Designing a minibinder against carbon monoxide dehydrogenase

The target, bacterial carbon monoxide dehydrogenase: MKIDGTYAFKAPQDKVWEIFNTVEYLQEALPGCEKLEEVEPGKYDVYLKIGISAVKGKYKGKFEIADPRPPNSYKLIGEGKGLPGFVKGEALIELSTEGEGTLLAYHGDMQVGGLLAGIGQRMIGGISKMMLEQFFKSIEKIVNQKGNIGG

The starting binder: NLEEEEKKVEKELKKILKSENPYEKLQELFKKFKREMRKYFGGGNEEVELALEVFENMLKRYAKEKNDPEVMKFLAKQFKILVKILRDYAEENQ

The predicted pose of the binder on its target:
Amino acid sequence: MKIDGTYAFKAPQDKVWEIFNTVEYLQEALPGCEKLEEVEPGKYDVYLKIGISAVKGKYKGKFEIADPRPPNSYKLIGEGKGLPGFVKGEALIELSTEGEGTLLAYHGDMQVGGLLAGIGQRMIGGISKMMLEQFFKSIEKIVNQKGNIGG
Amino acid sequence: NLEEEEKKVEKELKKILKSENPYEKLQELFKKFKREMRKYFGGGNEEVELALEVFENMLKRYAKEKNDPEVMKFLAKQFKILVKILRDYAEENQ
Repeated sequence: MKIDGTYAFKAPQDKVWEIFNTVEYLQEALPGCEKLEEVEPGKYDVYLKIGISAVKGKYKGKFEIADPRPPNSYKLIGEGKGLPGFVKGEALIELSTEGEGTLLAYHGDMQVGGLLAGIGQRMIGGISKMMLEQFFKSIEKIVNQKGNIGG
Repeated sequence: NLEEEEKKVEKELKKILKSENPYEKLQELFKKFKREMRKYFGGGNEEVELALEVFENMLKRYAKEKNDPEVMKFLAKQFKILVKILRDYAEENQ
């Protein structure tokens, strides 16, 4: 299923890029993240604990940042697996300056399986959008907190 | 009709964001909406319950930041998304 949208950050593009490409900050921003480890340049192992009852459980996954064009774009390729099922996907992430802020655009595809495959595409797409926006909001908060410390 | 209901939700959310206790009023609006959706779909619809729970967990996650107007604007936006998801779902399953 296709996933796409935009998010407007109230932060400079270079700072948004830095947070998205720093493992420590990504771990802080990911909901339920117990461990995020860069195992090779641009490749990560991730461990999540999700508390939403229908999809509750521990998930183990990996993702890759491919074709980075700092501070403008990269491709995310990822997968995760837990008791309810699996998720696989990829997305093109593009950043651009919008006034004093940053516009993030994402476009990609996601595949789900196991019990998750029983959820209709429109429903899972909408839920995914809510979860993505929660993640982007967390990134924005980190950028604004870390930016106040700048060096 | 779907468009009319979305406009009503938009107006209600603008009122809530200007109120003295926007988090608590949004929580009340969500509880009312949840009851309506359970009545409409019968309470045992796993997909509907998942969508409701995703939003409910967001409310819990941001409860300590309820005095931040940007957090409240964000939560209101997420509620609009939830309403649209469930209204579109209702139309597809008629």

Every structure and outcome here is a model's prediction, plausible but untested by experiment.

1. We begin with Glu70Lys, in the binder's fourth helix, where the glutamate forms a salt bridge with the target's Lys10. The swap is predicted to weaken binding. The model finds no reliable placement for the variant, perhaps because two positive charges now meet. The starting design remains our baseline.

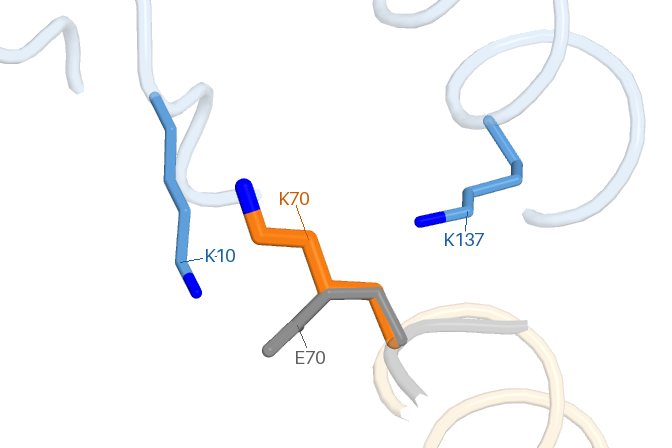
Glu70Lys, overlaid on the earlier pose near Lys10 and Lys137, with the old side chain gray, the new one orange and target residues blue. These views use one predicted model apiece and draw its polar contacts as dashes; the text counts only contacts that most of the models share.

2. Glu65Tyr changes a loop residue that pairs with the target's Lys141. Binding is predicted to strengthen greatly, and this becomes the baseline. The tyrosine rests against Lys141 while the binder's Asp68 takes over the salt bridge, although its Arg61 loses a hydrogen bond to the target's Ser138. The gain probably comes from engaging both the lysine's carbon chain and its charge.

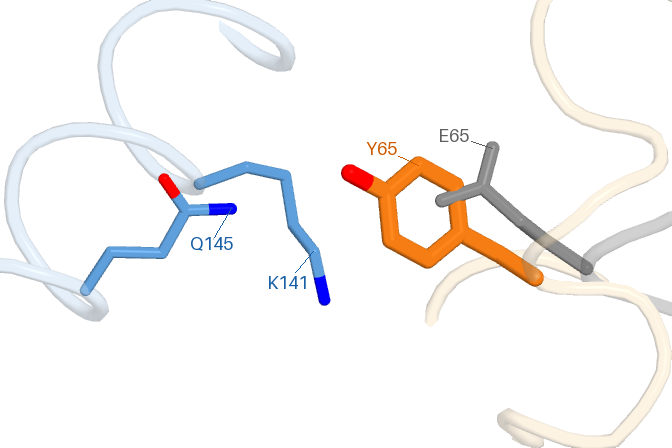
Glu65Tyr beside target Lys141 and Gln145.

3. Next come Val54Ala and Tyr65Gln. The valine, in the third helix, touches the target's Ile127 and Met130; the tyrosine lies against its Lys141. Together they are predicted to impair binding severely, and no dependable pose emerges. Both remove nonpolar surface, so either could be responsible.

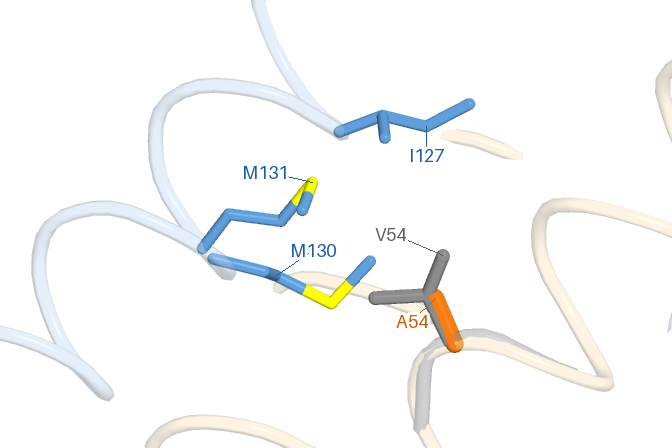
Val54Ala, overlaid on the earlier pose, with target Ile127, Met130 and Met131.

4. Glu92Lys reverses a charge at the end of the fourth helix, against the target's Arg122. This variant is predicted to weaken binding sharply. The lysine hardly reaches the arginine, as we might expect if like charges repel.

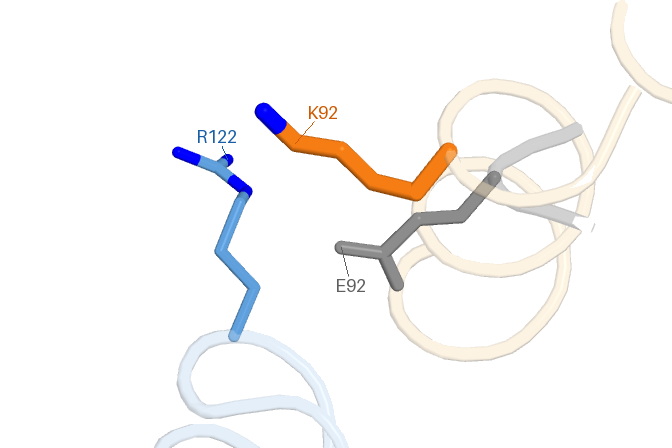
Glu92Lys next to target Arg122.

5. Now take Ala51Ser with Asp68Tyr. The alanine, in the third helix, sits against the target's Ile127, and the loop aspartate pairs with its Lys141. Binding is predicted to be greatly impaired, with the pose left uncertain. A hydroxyl in a greasy contact could be costly, as could the missing negative charge.

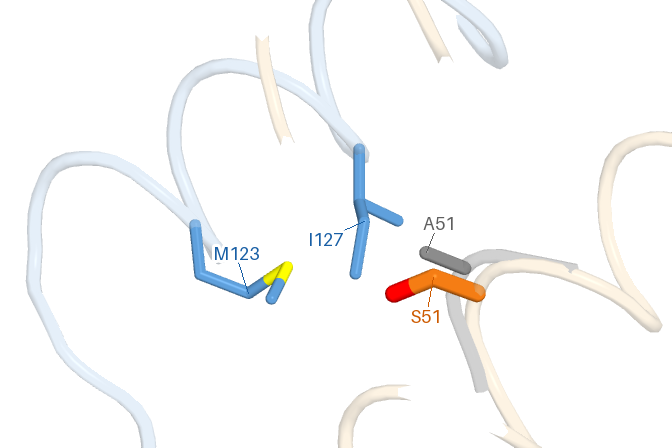
Ala51Ser, overlaid on the earlier pose, near target Met123 and Ile127.

6. Glu47Leu and Arg61Tyr both alter the third helix. The glutamate touches the target's Ile119 and hydrogen-bonds to its Gly120 backbone; the arginine bonds to the target backbone at Glu28 and Ala29. The pair is predicted to weaken binding considerably. Leucine meets the target's Ile119 and Met123, while tyrosine keeps the Glu28 bond and reaches Ser138. The bonds lost to Gly120 and Ala29 may outweigh the added packing.

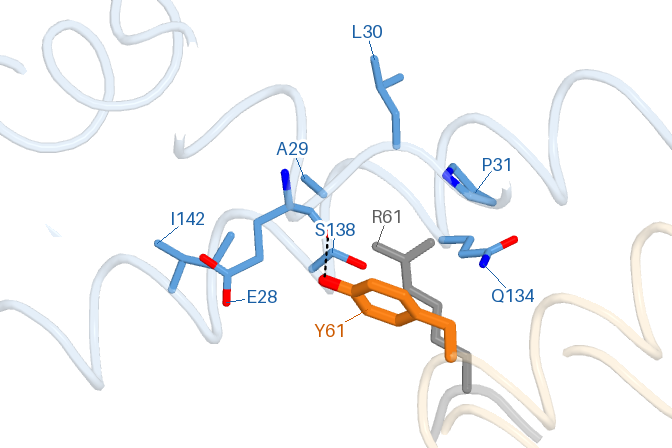
Arg61Tyr among target Glu28, Ala29, Pro31 and Ser138.

7. Glu70Asn replaces a glutamate that, in this baseline, only brushes the target's Lys137. The swap is predicted to impair binding heavily. Asparagine grazes the target's Lys10 and Lys137, and the binder's Phe74 loses contact with target Gln134. Negative charge near these lysines may matter even without a steady salt bridge.

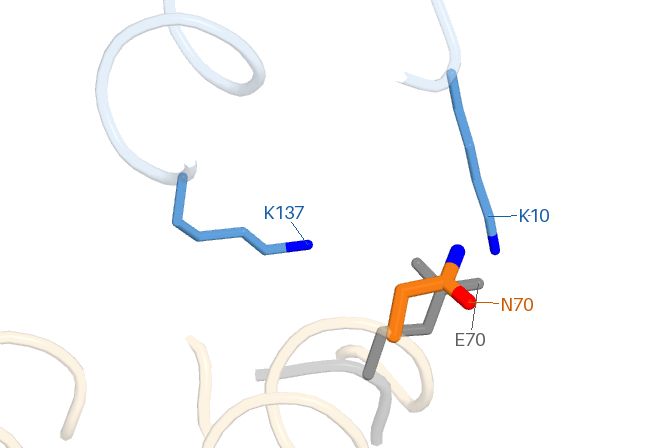
Glu70Asn with target Lys10 and Lys137.

8. Glu49Trp changes a third-helix residue with no lasting target contact, and Gln78Val a fourth-helix residue that skims the target's Met130 and Glu133. Binding is predicted to weaken. Tryptophan hydrogen-bonds to the target's Ser53 and valine settles against its Met130, so the contacts do not explain the loss.

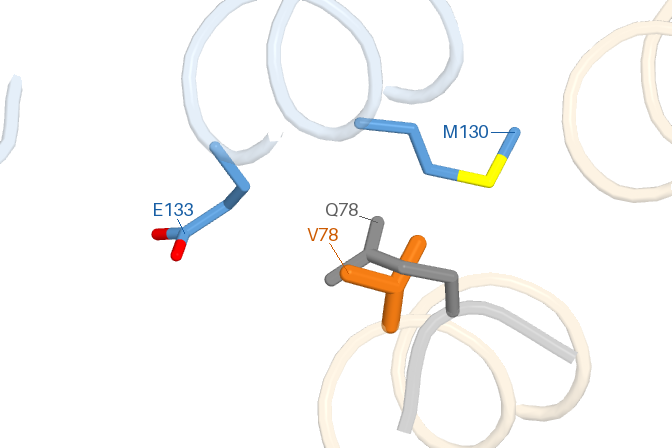
Gln78Val beside target Met130 and Glu133.

9. Here Arg61Tyr accompanies Glu70Arg. Arg61 bonds to the target backbone at Glu28 and Ala29, while Glu70 lightly touches the target's Lys137. The variant is predicted to weaken binding drastically and cannot be placed with confidence. Positive charge at 70 is a plausible culprit, though the tyrosine may contribute.

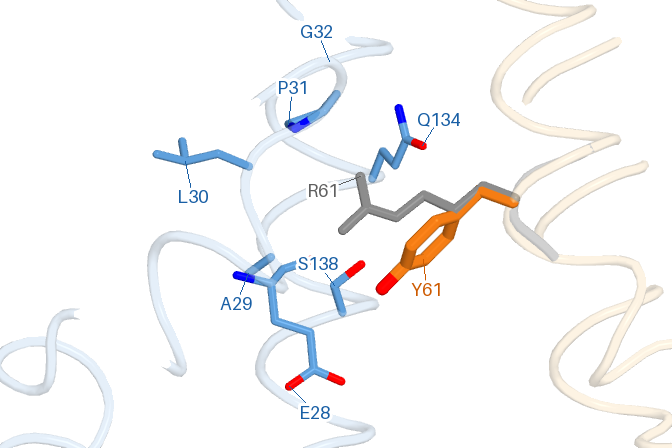
Arg61Tyr, overlaid on the earlier pose, near target Glu28, Ala29 and Ser138.

10. Glu53Asp shortens a third-helix residue lying against the target's Ile52, and Arg61Phe replaces the arginine bonded to its Glu28 and Ala29. These swaps are predicted to improve binding, and both enter the baseline. Aspartate hydrogen-bonds to the target's Ser53, phenylalanine leans on its Ser138, and the binder's Phe55 now meets target Met130. The shorter acid or the ring may fit better; we cannot separate them. Evidently the arginine's backbone bonds are dispensable here.

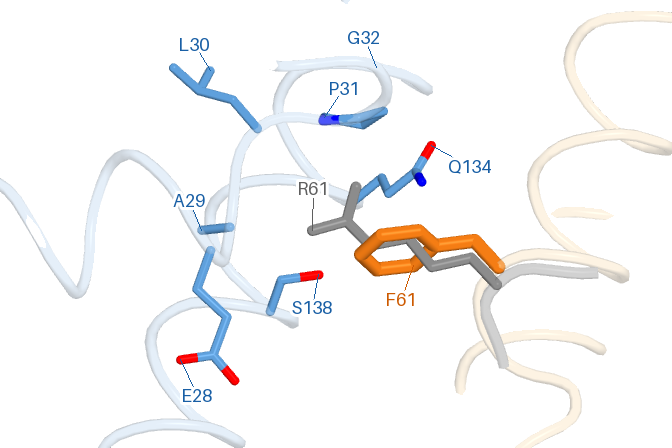
Arg61Phe among target Glu28, Ala29, Pro31 and Ser138.

11. Phe74Thr concerns a fourth-helix ring spanning the target's Glu133, Gln134 and Lys137. It is predicted to impair binding severely, leaving no trustworthy pose. Threonine is probably too small to cover the carbon stretches of those side chains.

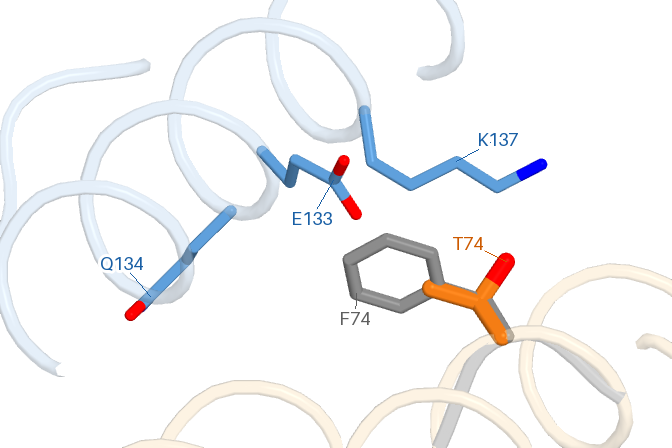
Phe74Thr, overlaid on the earlier pose, with target Glu133, Gln134 and Lys137.

12. Consider Tyr62Gln, in the third helix. The tyrosine lies against the target's Gln134 and Lys137 and hydrogen-bonds to Gln134 and Ser138. Predicted binding is essentially unchanged, so the baseline stands. Glutamine makes only glancing contact, and the binder's Phe55 and Phe61 lose some packing while its Asp53 gains some. Why this costs so little is unclear.

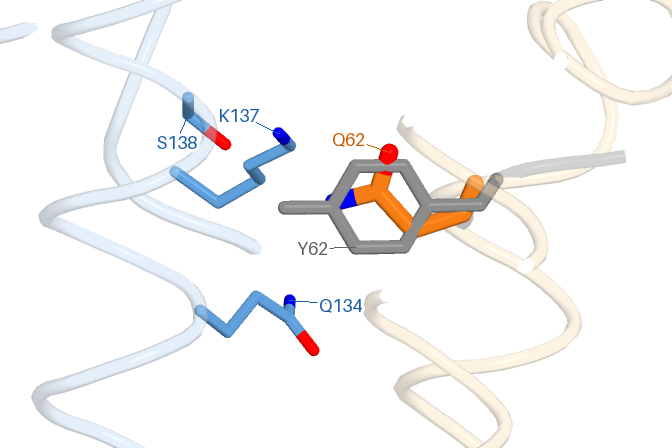
Tyr62Gln near target Gln134, Lys137 and Ser138.

13. Phe74Thr is now paired with Asp88Glu, also in the fourth helix. The ring covers the target's Glu133, Gln134 and Lys137; the aspartate forms a salt bridge with its Arg122. Binding is predicted to weaken greatly, with no convincing pose. Losing the ring does this alone, so we learn little about Glu88.

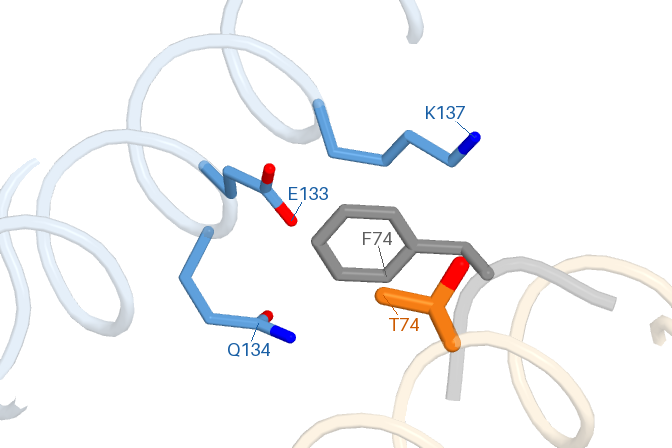
Phe74Thr with target Glu133, Gln134 and Lys137.

14. Glu70Gln replaces a glutamate that in the current baseline pairs with the target's Lys10. The swap is predicted to impair binding substantially. Glutamine scarcely contacts the target's Lys10 or Lys137. Since it is about glutamate's size, the missing charge is the likeliest cause.

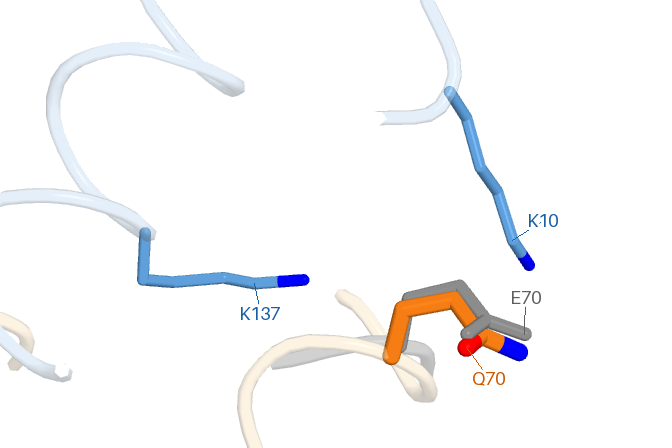
Glu70Gln beside target Lys10 and Lys137.

15. Glu47Asn comes with Phe61Thr. The glutamate touches the target's Ile119 and Met123 and bonds to its Gly120 backbone; the ring rests on its Ser138. Together they are predicted to weaken binding markedly. Asparagine keeps the packing but loses the hydrogen bond, and threonine just grazes the target's Gln134. Either side chain may be too short.

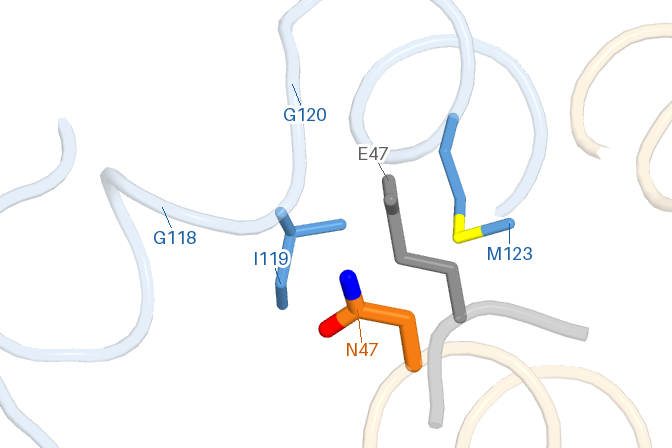
Glu47Asn near target Ile119, Gly120 and Met123.

16. Phe55Thr changes a third-helix ring against the target's Met130, and Leu86Phe a fourth-helix residue in faint contact with its Met123. The variant is predicted to strengthen binding and becomes the baseline. Threonine nearly lets go of Met130, while the new ring nestles against Met123 and the binder's Val54 reaches target Met131. Some contacts are lost elsewhere. Moving bulk toward Met123 may help, but neither swap is tested alone.

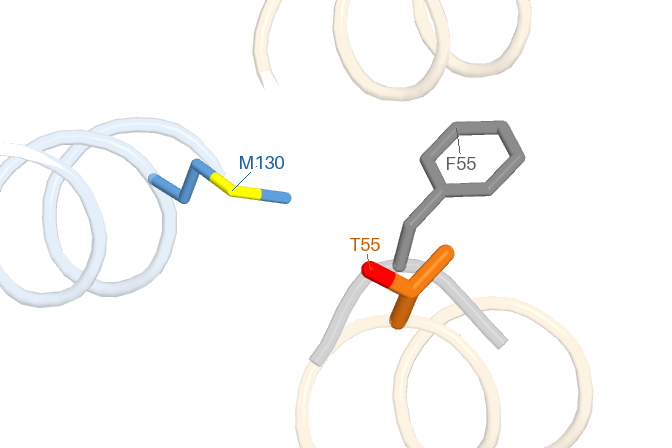
Phe55Thr beside target Met130.

That variant is the best overall. It carries Glu53Asp, Phe55Thr, Arg61Phe, Glu65Tyr and Leu86Phe, has a confidently modelled interface, and is predicted to bind far more strongly than the starting design.

The final binder: NLEEEEKKVEKELKKILKSENPYEKLQELFKKFKREMRKYFGGGNEEVELALDVTENMLKFYAKYKNDPEVMKFLAKQFKILVKIFRDYAEENQ

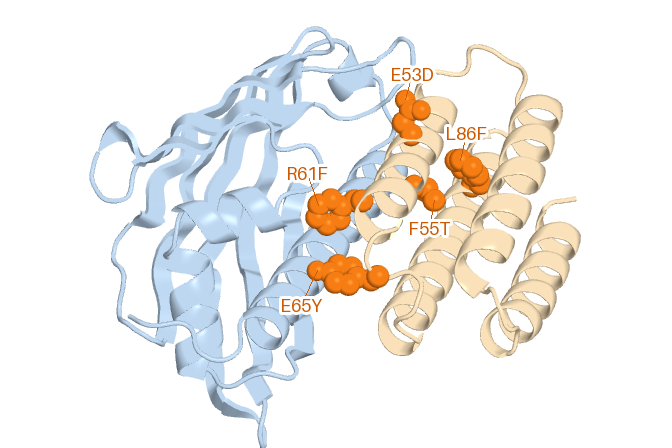
The final complex, with the target pale blue, the binder pale orange and the changed side chains as orange spheres.

So what does this target want? The predictions favor nonpolar cover for its Met123, Ile127, Met130 and Met131, supplied by binder positions 50, 51, 54, 81, 85, 86 and 89. They also favor aromatic rings at binder positions 74 and 65, lying along the target's Lys137 and Lys141. The ring at 62 appears replaceable.

Around that packing, the predictions favor acids facing the target's positive charges: Glu70 toward Lys10 and Lys137, Glu92 toward Arg122 and, less certainly, Asp68 toward Lys141. Support for the binder's Glu47, Asp53, Phe61 and Phe86 comes only from paired swaps. The changes to avoid, on these predictions, are neutralizing or reversing the charge at 70, placing a positive charge at 92, and trading the ring at 74 for a small polar side chain.